# Residue Swaps in a Nanobody Against a Carrier Domain-Containing Protein from Planctomycetia

Target, carrier domain-containing protein: MNVLIEILNEILDDAGRETVSVLSPNLRLKEDLGMDSLEMAVLTVKLEAMTGVDVFANGVVRTIGEIQEQLSA

Starting nanobody, numbered sequentially along the chain: EVQLVESGGGVVQPGGSLRLSCAASGSISGVVFTAWYRQAPGKQRELVALITSSGKTDSADSVKGRFTISRVNAKDTVYLQMNSLRPEDTALYYCYMEQYPRSVTNRYWGQGTLVTVSS

Predicted complex (target, then binder):
């Protein structure tokens, strides 16, 4: 859980964008956080390195809640 | 500890090519990915291309088909081949490396190499 917000904020901050203090499960990666496909690739590789879980393994992921479900499984 | 040194920047005409290199010195254990970022004056820094530890590559839509990231063998030297350069590609280009050895995130940035595309 805490790993996810840390990774997301690193990606956002590296792009000069506003970080988030709370991860709402309904937040959308592209539409709300402004992530492009390359930044989502970074998210995926960092999460897999740190948690062992490839969150895109089961298809397209659009929201924070979808990531959280896979990390808690 | 890792130090990243970029080279290959310079002035080039539109349509030209440059090859940037990023040489890493120090421990390369636990590498998650290496990437190139760029920042034009007055703009936010943007991720341009990445290469993972397994060798998977990807690039931003704005440079796809023109820029290719690659890595040489056992040395962690990473290249960015930039073809069909445009004035919009003018920026300071930074090498970035992230490692995650033994559950500790290490983040390294190079000093940057300037690419200017102008006639």
């Amino acid at each position: 859980m805490n790993v996810l917000i840390e990774i997301l904020n690193e990606i956002l901050d590296d792009a000069g964008r506003e970080t988030v203090s709370v991860l709402s499960p309904n937040l959308r990666l592209k539409e709300d956080l402004g992530m492009d496909s390359l930044e989502m690739a970074v998210l995926t590789v960092k999460l897999e390195a740190m948690t062992g879980v490839d969150v895109f393994a089961n298809g397209v992921v659009r929201t924070i809640g979808e990531i959280q479900e896979q990390l808690s499984a | 500890e890792v130090q990243l040194v970029e080279s290959g920047g310079g002035v080039v005409q539109p349509g030209g090519s440059l090859r940037l290199s990023c040489a890493a010195s120090g421990s390369i254990s636990g590498v998650v990915f290496t990437a190139w970022y760029r920042q034009a004056p007055g703009k936010q820094r943007e991720l341009v291309a990445l290469i993972t530890s397994s060798g998977k590559t990807d690039s931003a839509d704005s440079v796809k088909g023109r820029f290719t990231i690659s890595r040489v063998n056992a040395k962690d030297t990473v290249y960015l081949q930039m073809n069909s350069l445009r004035p919009e590609d003018t920026a300071l280009y930074y090498c970035y490396m992230e490692q995650y050895p033994r559950s500790v995130t290490n983040r390294y940035w190079g000093q940057g190499t300037l690419v200017t595309v102008s006639s």

Nothing here was measured in a laboratory: the structures are computed, and each effect was called from a structure prediction model's own score for the interface.

## p.Tyr100Thr + p.Arg107Leu

The first candidate changed two CDR3 residues of the starting nanobody, p.Tyr100Thr + p.Arg107Leu, and was predicted to bind far worse. In the starting design, Tyr100 lay against Ala49 and Met50 of the target, while Arg107 formed a salt bridge with the target's Asp14. The model did not place the variant reliably, so its new contacts cannot be read. Leucine has no charge to offer Asp14 and threonine has no aromatic ring, which may explain the drop, but the pair does not show which swap mattered more. The starting design was kept.

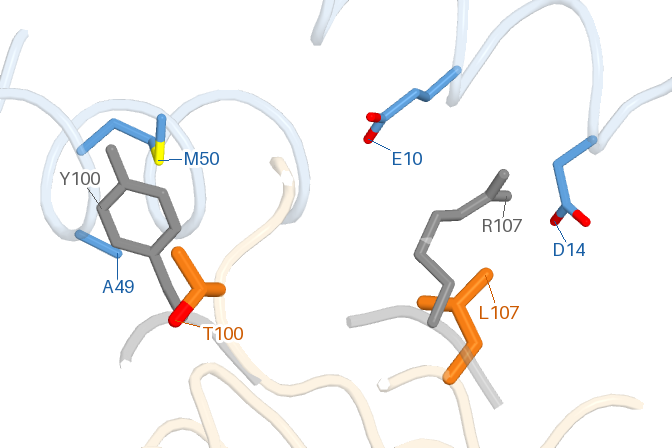
In this close-up of p.Tyr100Thr + p.Arg107Leu, the old side chains are gray, the new ones orange and the target's Glu10, Asp14, Ala49 and Met50 blue. In every panel, a dashed line is a polar contact in that particular model; the text goes by what most predictions agree on, which may be fewer bonds.

## p.Asp58Asn

In CDR2, p.Asp58Asn was predicted to weaken binding. Asp58 had rested on the target's Leu38, and Asn58 did the same. The one recorded loss was nearby, where the binder's framework residue Leu47 no longer touched Glu39 of the target. The swap removes a negative charge at nearly constant size, so charge may matter here, though the contacts do not show how. Asp58 was retained.

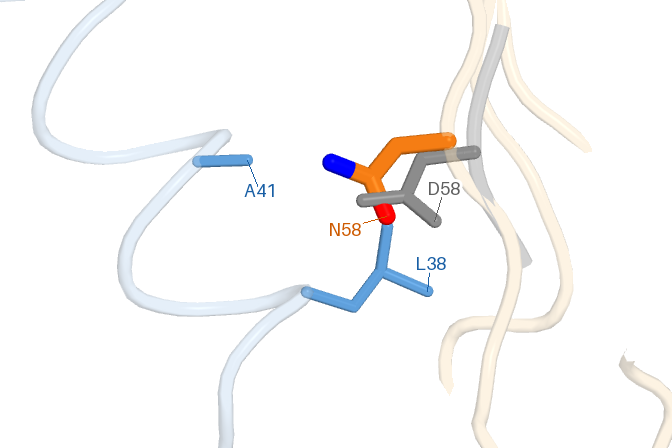
The close-up shows p.Asp58Asn beside the target's Leu38 and Ala41.

## p.Thr105Asp

With the CDR3 swap p.Thr105Asp, predicted affinity increased. Thr105 had touched the target's Met50, whereas Asp105 made no lasting contact of its own. The change appeared in its neighbor: binder Arg102 now formed a salt bridge with Glu10 and lay against Met50, although it also came near the like-charged Lys46. Val32 in CDR1 lost its contact with Ala49. The benefit may therefore be indirect, through the new pairing of opposite charges at Arg102. Asp105 was carried forward into the best design so far.

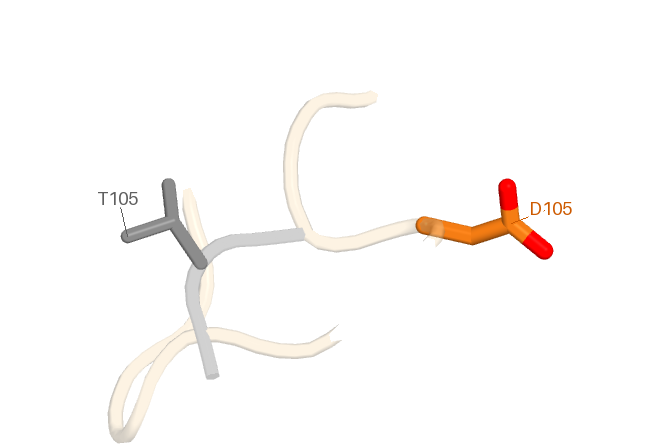
The close-up shows p.Thr105Asp, with the old binder laid onto the new pose and no target residue close enough to be drawn.

## p.Asp58Thr + p.Arg102Met

Joining a CDR2 swap to one in CDR3, p.Asp58Thr + p.Arg102Met was predicted to weaken binding greatly. Beforehand, Asp58 touched Leu38, and Arg102 paired with Glu10 while resting on Met50. No dependable placement came out for the variant, leaving its contacts unknown. Methionine is uncharged and cannot replace the salt bridge to Glu10, a plausible part of the loss. The effects of the two swaps remain entangled, and neither was kept.

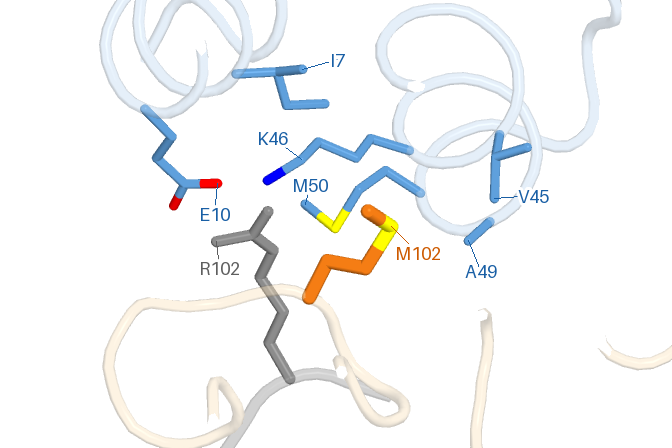
The close-up shows p.Arg102Met laid onto the earlier design's pose, near the target's Ile7, Glu10, Val45, Lys46, Ala49 and Met50.

## p.Glu98Trp + p.Pro101Arg

For the CDR3 pair p.Glu98Trp + p.Pro101Arg, predicted affinity rose. Glu98 had formed a salt bridge with the target's Lys46 but sat close to the like-charged Glu10. Trp98 instead formed a hydrogen bond with Glu10 and covered Lys46 and Met50. Residue 101 had no lasting target contact before or after. Elsewhere, Arg102 gave up its salt bridge with Glu10, Val32 moved from Val45 to Ala49, and framework residues Gln44 and Arg45 gained contact with Arg17 and Ala15. The contacts point to tryptophan's broad aromatic surface as the likelier source of the gain, although this candidate alone cannot separate the two swaps. Both joined the best design so far.

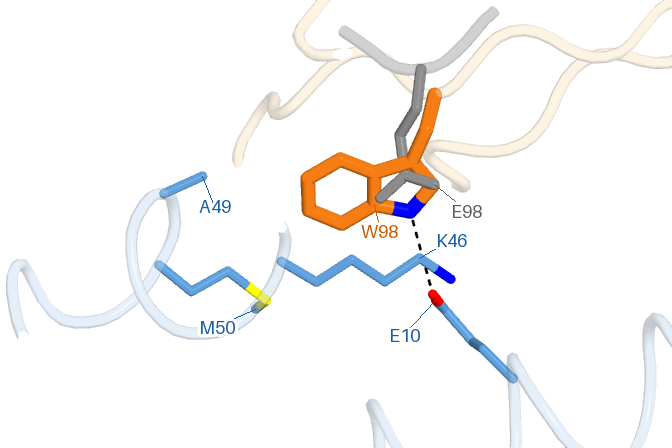
The close-up shows p.Glu98Trp among the target's Glu10, Lys46, Ala49 and Met50.

## p.Trp98Asp

Replacing only the new tryptophan, p.Trp98Asp caused a large fall in predicted affinity. Trp98 had hydrogen-bonded to Glu10 and covered Lys46 and Met50. Asp98 kept contact with Lys46 and formed a salt bridge with it, as did Asp105, but it also placed a negative charge near Glu10. Arg45 lost its side-chain hydrogen bond to the Asp14 backbone. A small acid offers far less surface than tryptophan and is repelled by Glu10, which could outweigh the added salt bridges. Trp98 stayed.

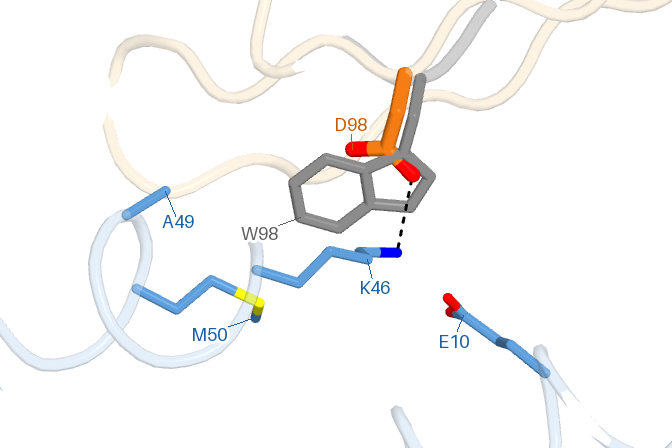
The close-up shows p.Trp98Asp with the target's Glu10, Lys46, Ala49 and Met50.

## p.Asn106Thr

The CDR3 swap p.Asn106Thr was predicted to strengthen binding. Neither Asn106 nor Thr106 had a lasting contact with the target, and no other contact was recorded as changing. The contacts therefore do not explain the gain. Thr106 was carried forward.

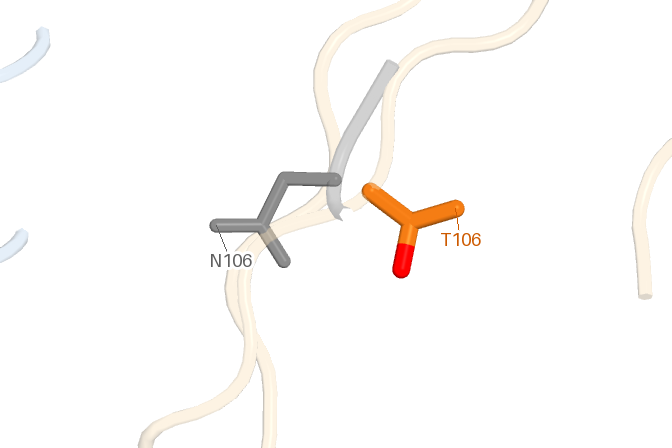
The close-up shows p.Asn106Thr, with no target residue near enough to be drawn.

## p.Leu50Phe + p.Asp58Asn

Two CDR2 swaps, p.Leu50Phe + p.Asp58Asn, left predicted affinity about where it was. Leu50 had touched only Leu38, while Phe50 reached Leu38, Ala41, Val42 and Val45. Asn58 kept the contact with Leu38 that Asp58 had made. The larger aromatic side chain thus gained greasy contacts without an overall benefit. Since p.Asp58Asn alone had been predicted to bind worse in an earlier design, it may have hidden a small gain from Phe50, but this pair cannot settle that. The best design so far was unchanged.

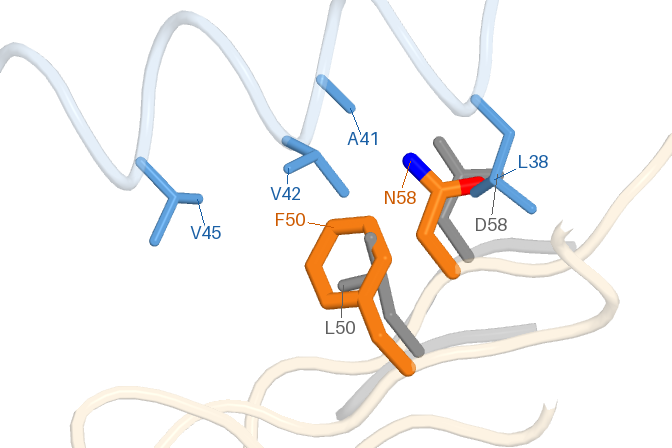
The close-up shows p.Leu50Phe + p.Asp58Asn near the target's Leu38, Ala41, Val42 and Val45.

## p.Phe33Met + p.Tyr96Phe

The next candidate, p.Phe33Met in CDR1 + p.Tyr96Phe in CDR3, was predicted to bind much worse. Phe33 had spanned Val42, Val45 and Lys46, of which Met33 kept only Val42. Tyr96 had rested on Asp14 and hydrogen-bonded to it; Phe96, without the hydroxyl group, made only marginal contact. Arg107 gained some contact with Asp14. Reduced contact at both positions may account for the loss, but the pair does not apportion it. Phe33 and Tyr96 were retained.

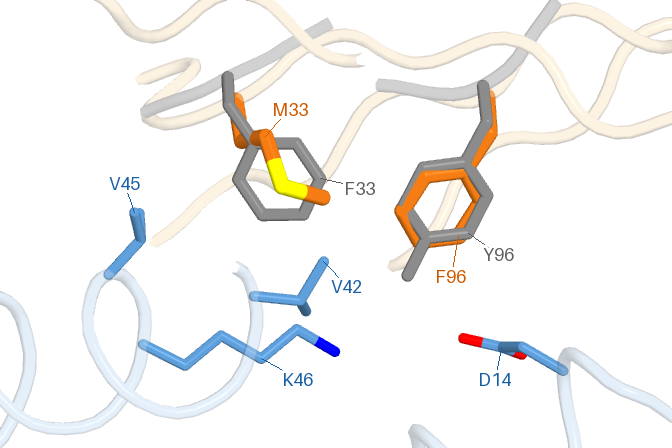
The close-up shows p.Phe33Met + p.Tyr96Phe with the target's Asp14, Val42, Val45 and Lys46.

## p.Trp98Glu

At the same CDR3 position as before, p.Trp98Glu sharply decreased predicted affinity. Trp98 now covered Lys46, Ala49 and Met50 and hydrogen-bonded to Glu10. Glu98 formed a salt bridge with Lys46 but lay near Glu10, and it lost the contacts with Ala49 and Met50. The framework also let go in places: Tyr37 left Asp14, Gln44 left Arg17, and Arg45 lost its hydrogen bond to the Asp14 backbone. As with aspartate, repulsion from Glu10 and the missing aromatic surface are plausible causes. Trp98 was kept.

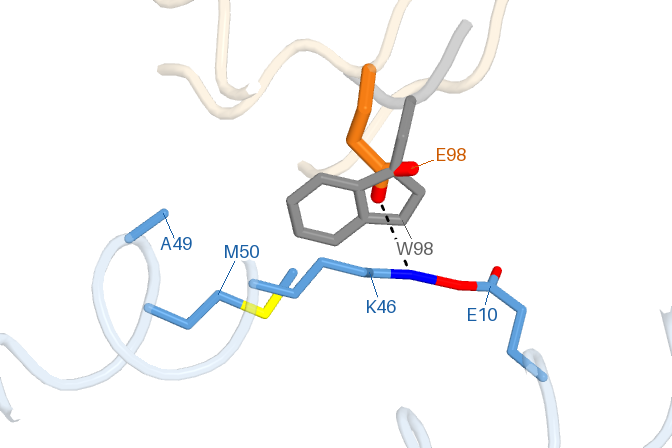
The close-up shows p.Trp98Glu beside the target's Glu10, Lys46, Ala49 and Met50.

## p.Ser103Gly

In CDR3, p.Ser103Gly made almost no difference to predicted affinity. Neither serine nor glycine touched the target steadily, and no other contact was recorded as changing, which fits a side chain that takes little part in the interface. Ser103 remained.

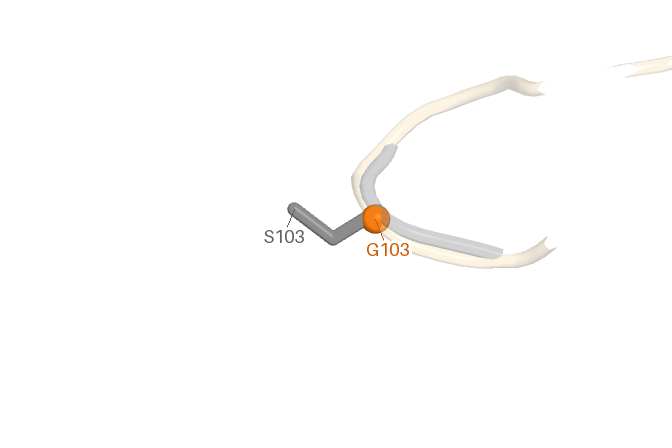
The close-up shows p.Ser103Gly, with no target residue close enough to be drawn.

## p.Asp105Val

Swapping the earlier CDR3 aspartate for a greasy residue, p.Asp105Val was predicted to bind about equally well. Asp105 had been close to the like-charged Glu10. Val105 removed that clash of charges and touched Met50, but Trp98 lost its contact with Ala49. These changes may roughly cancel. Asp105 stayed in the best design so far.

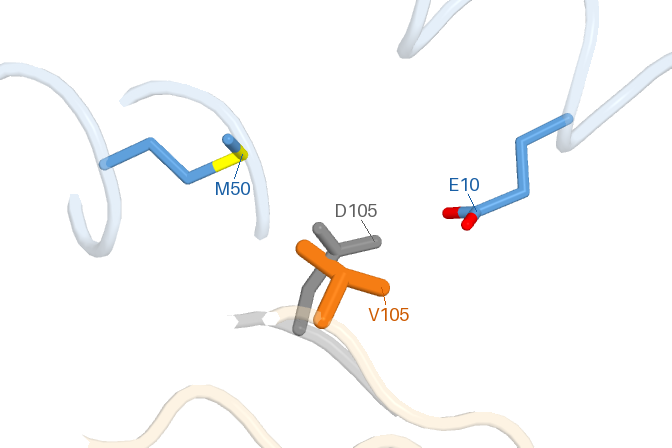
The close-up shows p.Asp105Val near the target's Glu10 and Met50.

## p.Asp58Phe + p.Trp98Ser

The candidate p.Asp58Phe in CDR2 + p.Trp98Ser in CDR3 was predicted to weaken binding. Phe58 kept Leu38 and added Ala41. Ser98, however, had only a faint contact with Lys46 in place of tryptophan's reach over Lys46, Ala49 and Met50 and its hydrogen bond to Glu10. Asp105 formed a salt bridge with Lys46, while Arg107 lost the one it had made with Asp13. Serine's small size may explain much of the loss, though the effect of Phe58 was not isolated. Neither swap was adopted.

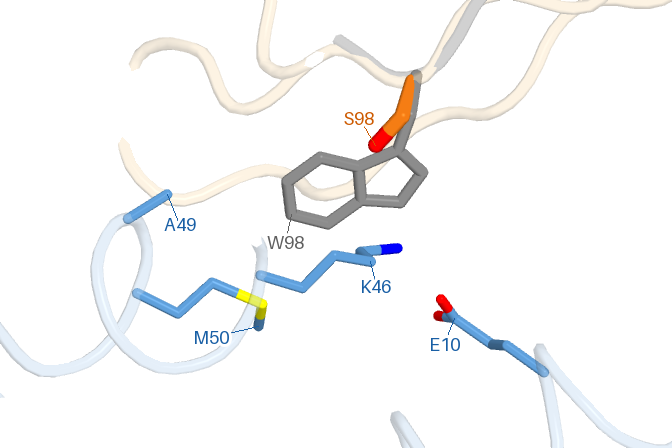
The close-up shows p.Trp98Ser with the target's Glu10, Lys46, Ala49 and Met50.

## p.Tyr96His

On its own, the CDR3 swap p.Tyr96His brought no clear change in predicted affinity. Tyr96 had rested on Asp14 and hydrogen-bonded to it, whereas His96 had only slight contact there. The hydrogen bond therefore seems to add little to the prediction, perhaps because Arg107 already supplies an opposite charge to Asp14. Tyr96 was kept.

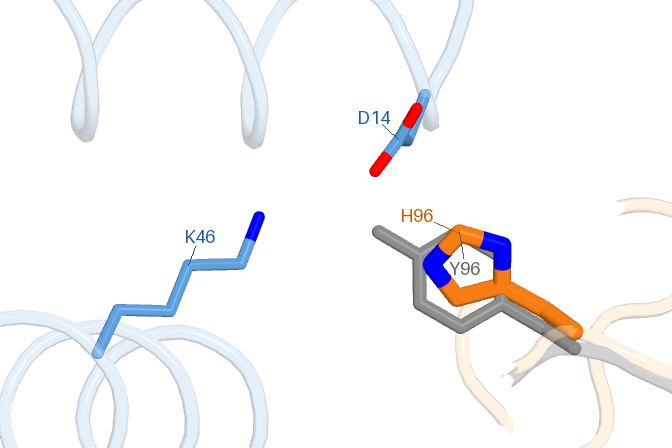
The close-up shows p.Tyr96His near the target's Asp14 and Lys46.

## p.Arg107Tyr

A single CDR3 swap, p.Arg107Tyr, was predicted to weaken binding severely. Arg107 had formed salt bridges with Asp13 and Asp14 and lain against Glu10; Tyr107 had no lasting target contact. Around it, Gln44 lost Arg17, Arg45 lost its hydrogen bond to the Asp14 backbone, and Tyr96 lost its hydrogen bond to Asp14. Tyrosine lacks the positive charge that suits this acidic patch, the likeliest reason for the fall. Arg107 was retained.

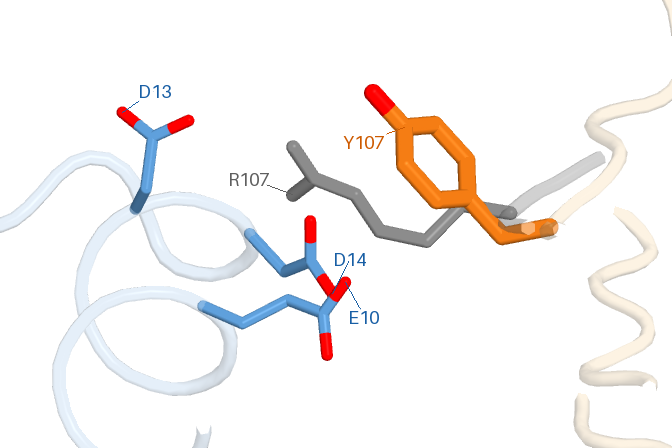
The close-up shows p.Arg107Tyr beside the target's Glu10, Asp13 and Asp14.

## p.Thr52Gly

With p.Thr52Gly in CDR2, predicted affinity fell. Thr52 had made only a faint contact with the target's Val45, and Gly52 made none. So small a loss hardly explains the result; glycine's greater backbone flexibility may also contribute. Thr52 stayed.

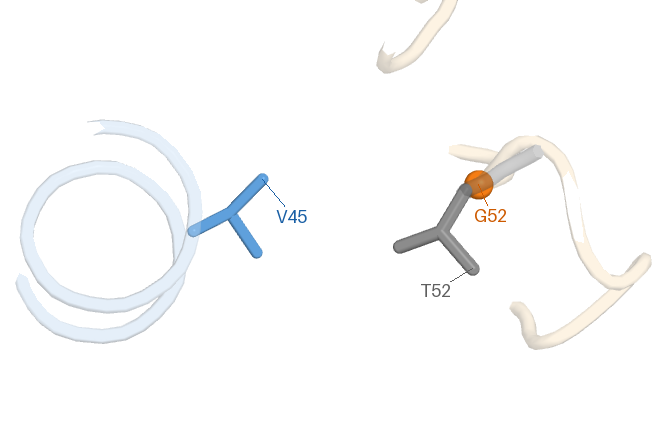
The close-up shows p.Thr52Gly near the target's Val45.

## p.Trp98Asp, with Thr106 present

Repeated in the design that now carried Thr106, p.Trp98Asp again lowered predicted affinity by a large margin. Asp98 formed a salt bridge with Lys46 but lay near Glu10 and no longer covered Ala49 or Met50. Tyr96 lost its contact with Asp14, and Arg107 lost its salt bridge with Asp13. The earlier inference still fits: one salt bridge does not make up for the lost aromatic surface and the repulsion from Glu10. Trp98 was kept once more.

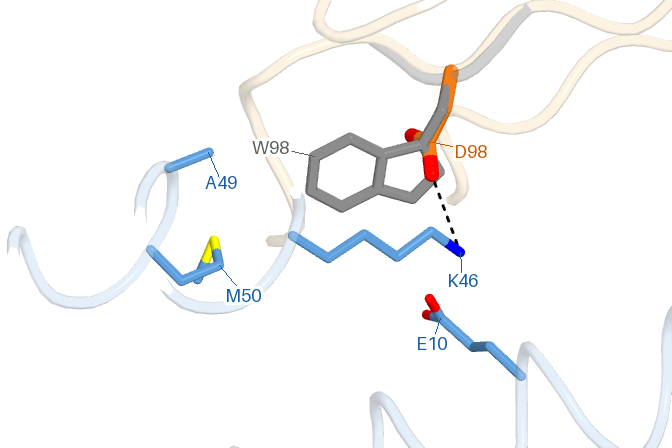
The close-up shows p.Trp98Asp in the later design, with the target's Glu10, Lys46, Ala49 and Met50.

## p.Val32Phe + p.Thr52Phe

Adding one phenylalanine in CDR1 and another in CDR2, p.Val32Phe + p.Thr52Phe was predicted to bind far worse. Val32 had touched Ala49, and Thr52 had been at the edge of Val45. The variant's placement was too uncertain for its contacts to be read. Two much larger side chains may not fit the space available, but the pair does not reveal whether one or both were at fault. Val32 and Thr52 remained.

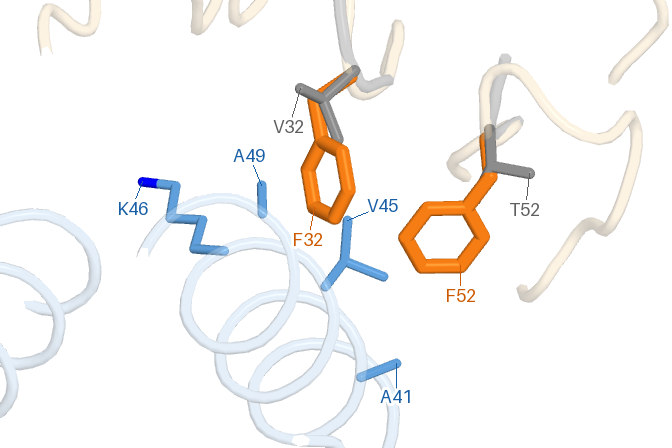
The close-up shows p.Val32Phe + p.Thr52Phe laid onto the earlier design's pose, near the target's Ala41, Val45, Lys46 and Ala49.

## p.Trp98Leu

With p.Trp98Leu in CDR3, predicted affinity dropped steeply. Leu98 still touched Lys46 but lost Ala49, Met50 and the hydrogen bond to Glu10. Leucine is greasy but smaller than tryptophan and unable to hydrogen-bond through its side chain, so greasiness alone seems insufficient here. The best design so far kept Trp98.

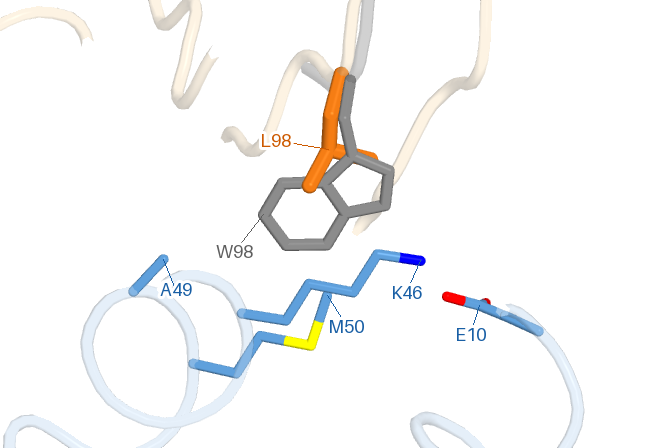
The close-up shows p.Trp98Leu among the target's Glu10, Lys46, Ala49 and Met50.

## The final design

The best design overall carried p.Glu98Trp + p.Pro101Arg + p.Thr105Asp + p.Asn106Thr, and its predicted affinity was far higher than that of the starting nanobody.

Final nanobody: EVQLVESGGGVVQPGGSLRLSCAASGSISGVVFTAWYRQAPGKQRELVALITSSGKTDSADSVKGRFTISRVNAKDTVYLQMNSLRPEDTALYYCYMWQYRRSVDTRYWGQGTLVTVSS

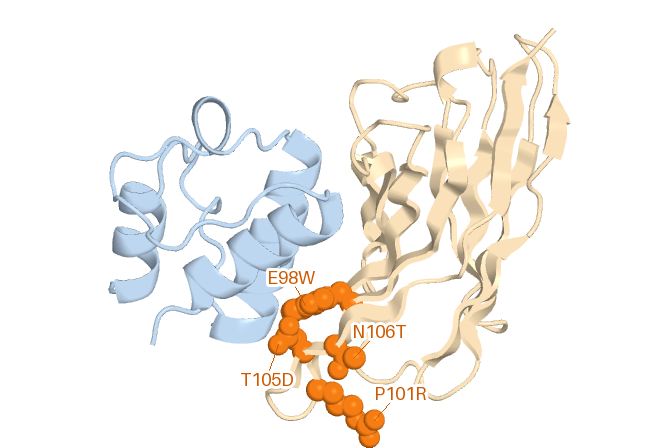
The whole complex shows the target in pale blue and the final nanobody in pale orange, with the side chains that differ from the start as orange spheres.

## What this target wants from a binder

The predictions favor a large aromatic side chain that can also hydrogen-bond at binder position 98, where tryptophan meets Glu10, Lys46, Ala49 and Met50. Aspartate, glutamate and leucine each brought a large predicted loss there, and serine a plain one alongside another swap. A salt bridge to Lys46 is no substitute, and an acid near Glu10 is best avoided.

Position 107 calls for a positive charge facing Glu10, Asp13 and Asp14. Tyrosine alone was predicted to be much worse, and leucine failed in a pair. Tyr96 is more tolerant, since histidine was predicted to do about as well.

Against the greasy helical surface, Phe33 spans Val42, Val45 and Lys46, and keeping an aromatic ring there looks prudent, though methionine was tried only in a pair. The same caution covers Tyr100, which rests on Ala49 and Met50. Val32 and Thr52 may have little room for bulk, and glycine at 52 is disfavored.

In CDR2, Asp58 is the safer choice over asparagine, while a larger residue at position 50 showed no net benefit. Position 105 accepted aspartate or valine about equally in the later design. Threonine at 106 was favored for reasons the contacts do not reveal, and the separate value of Arg101 remains unknown.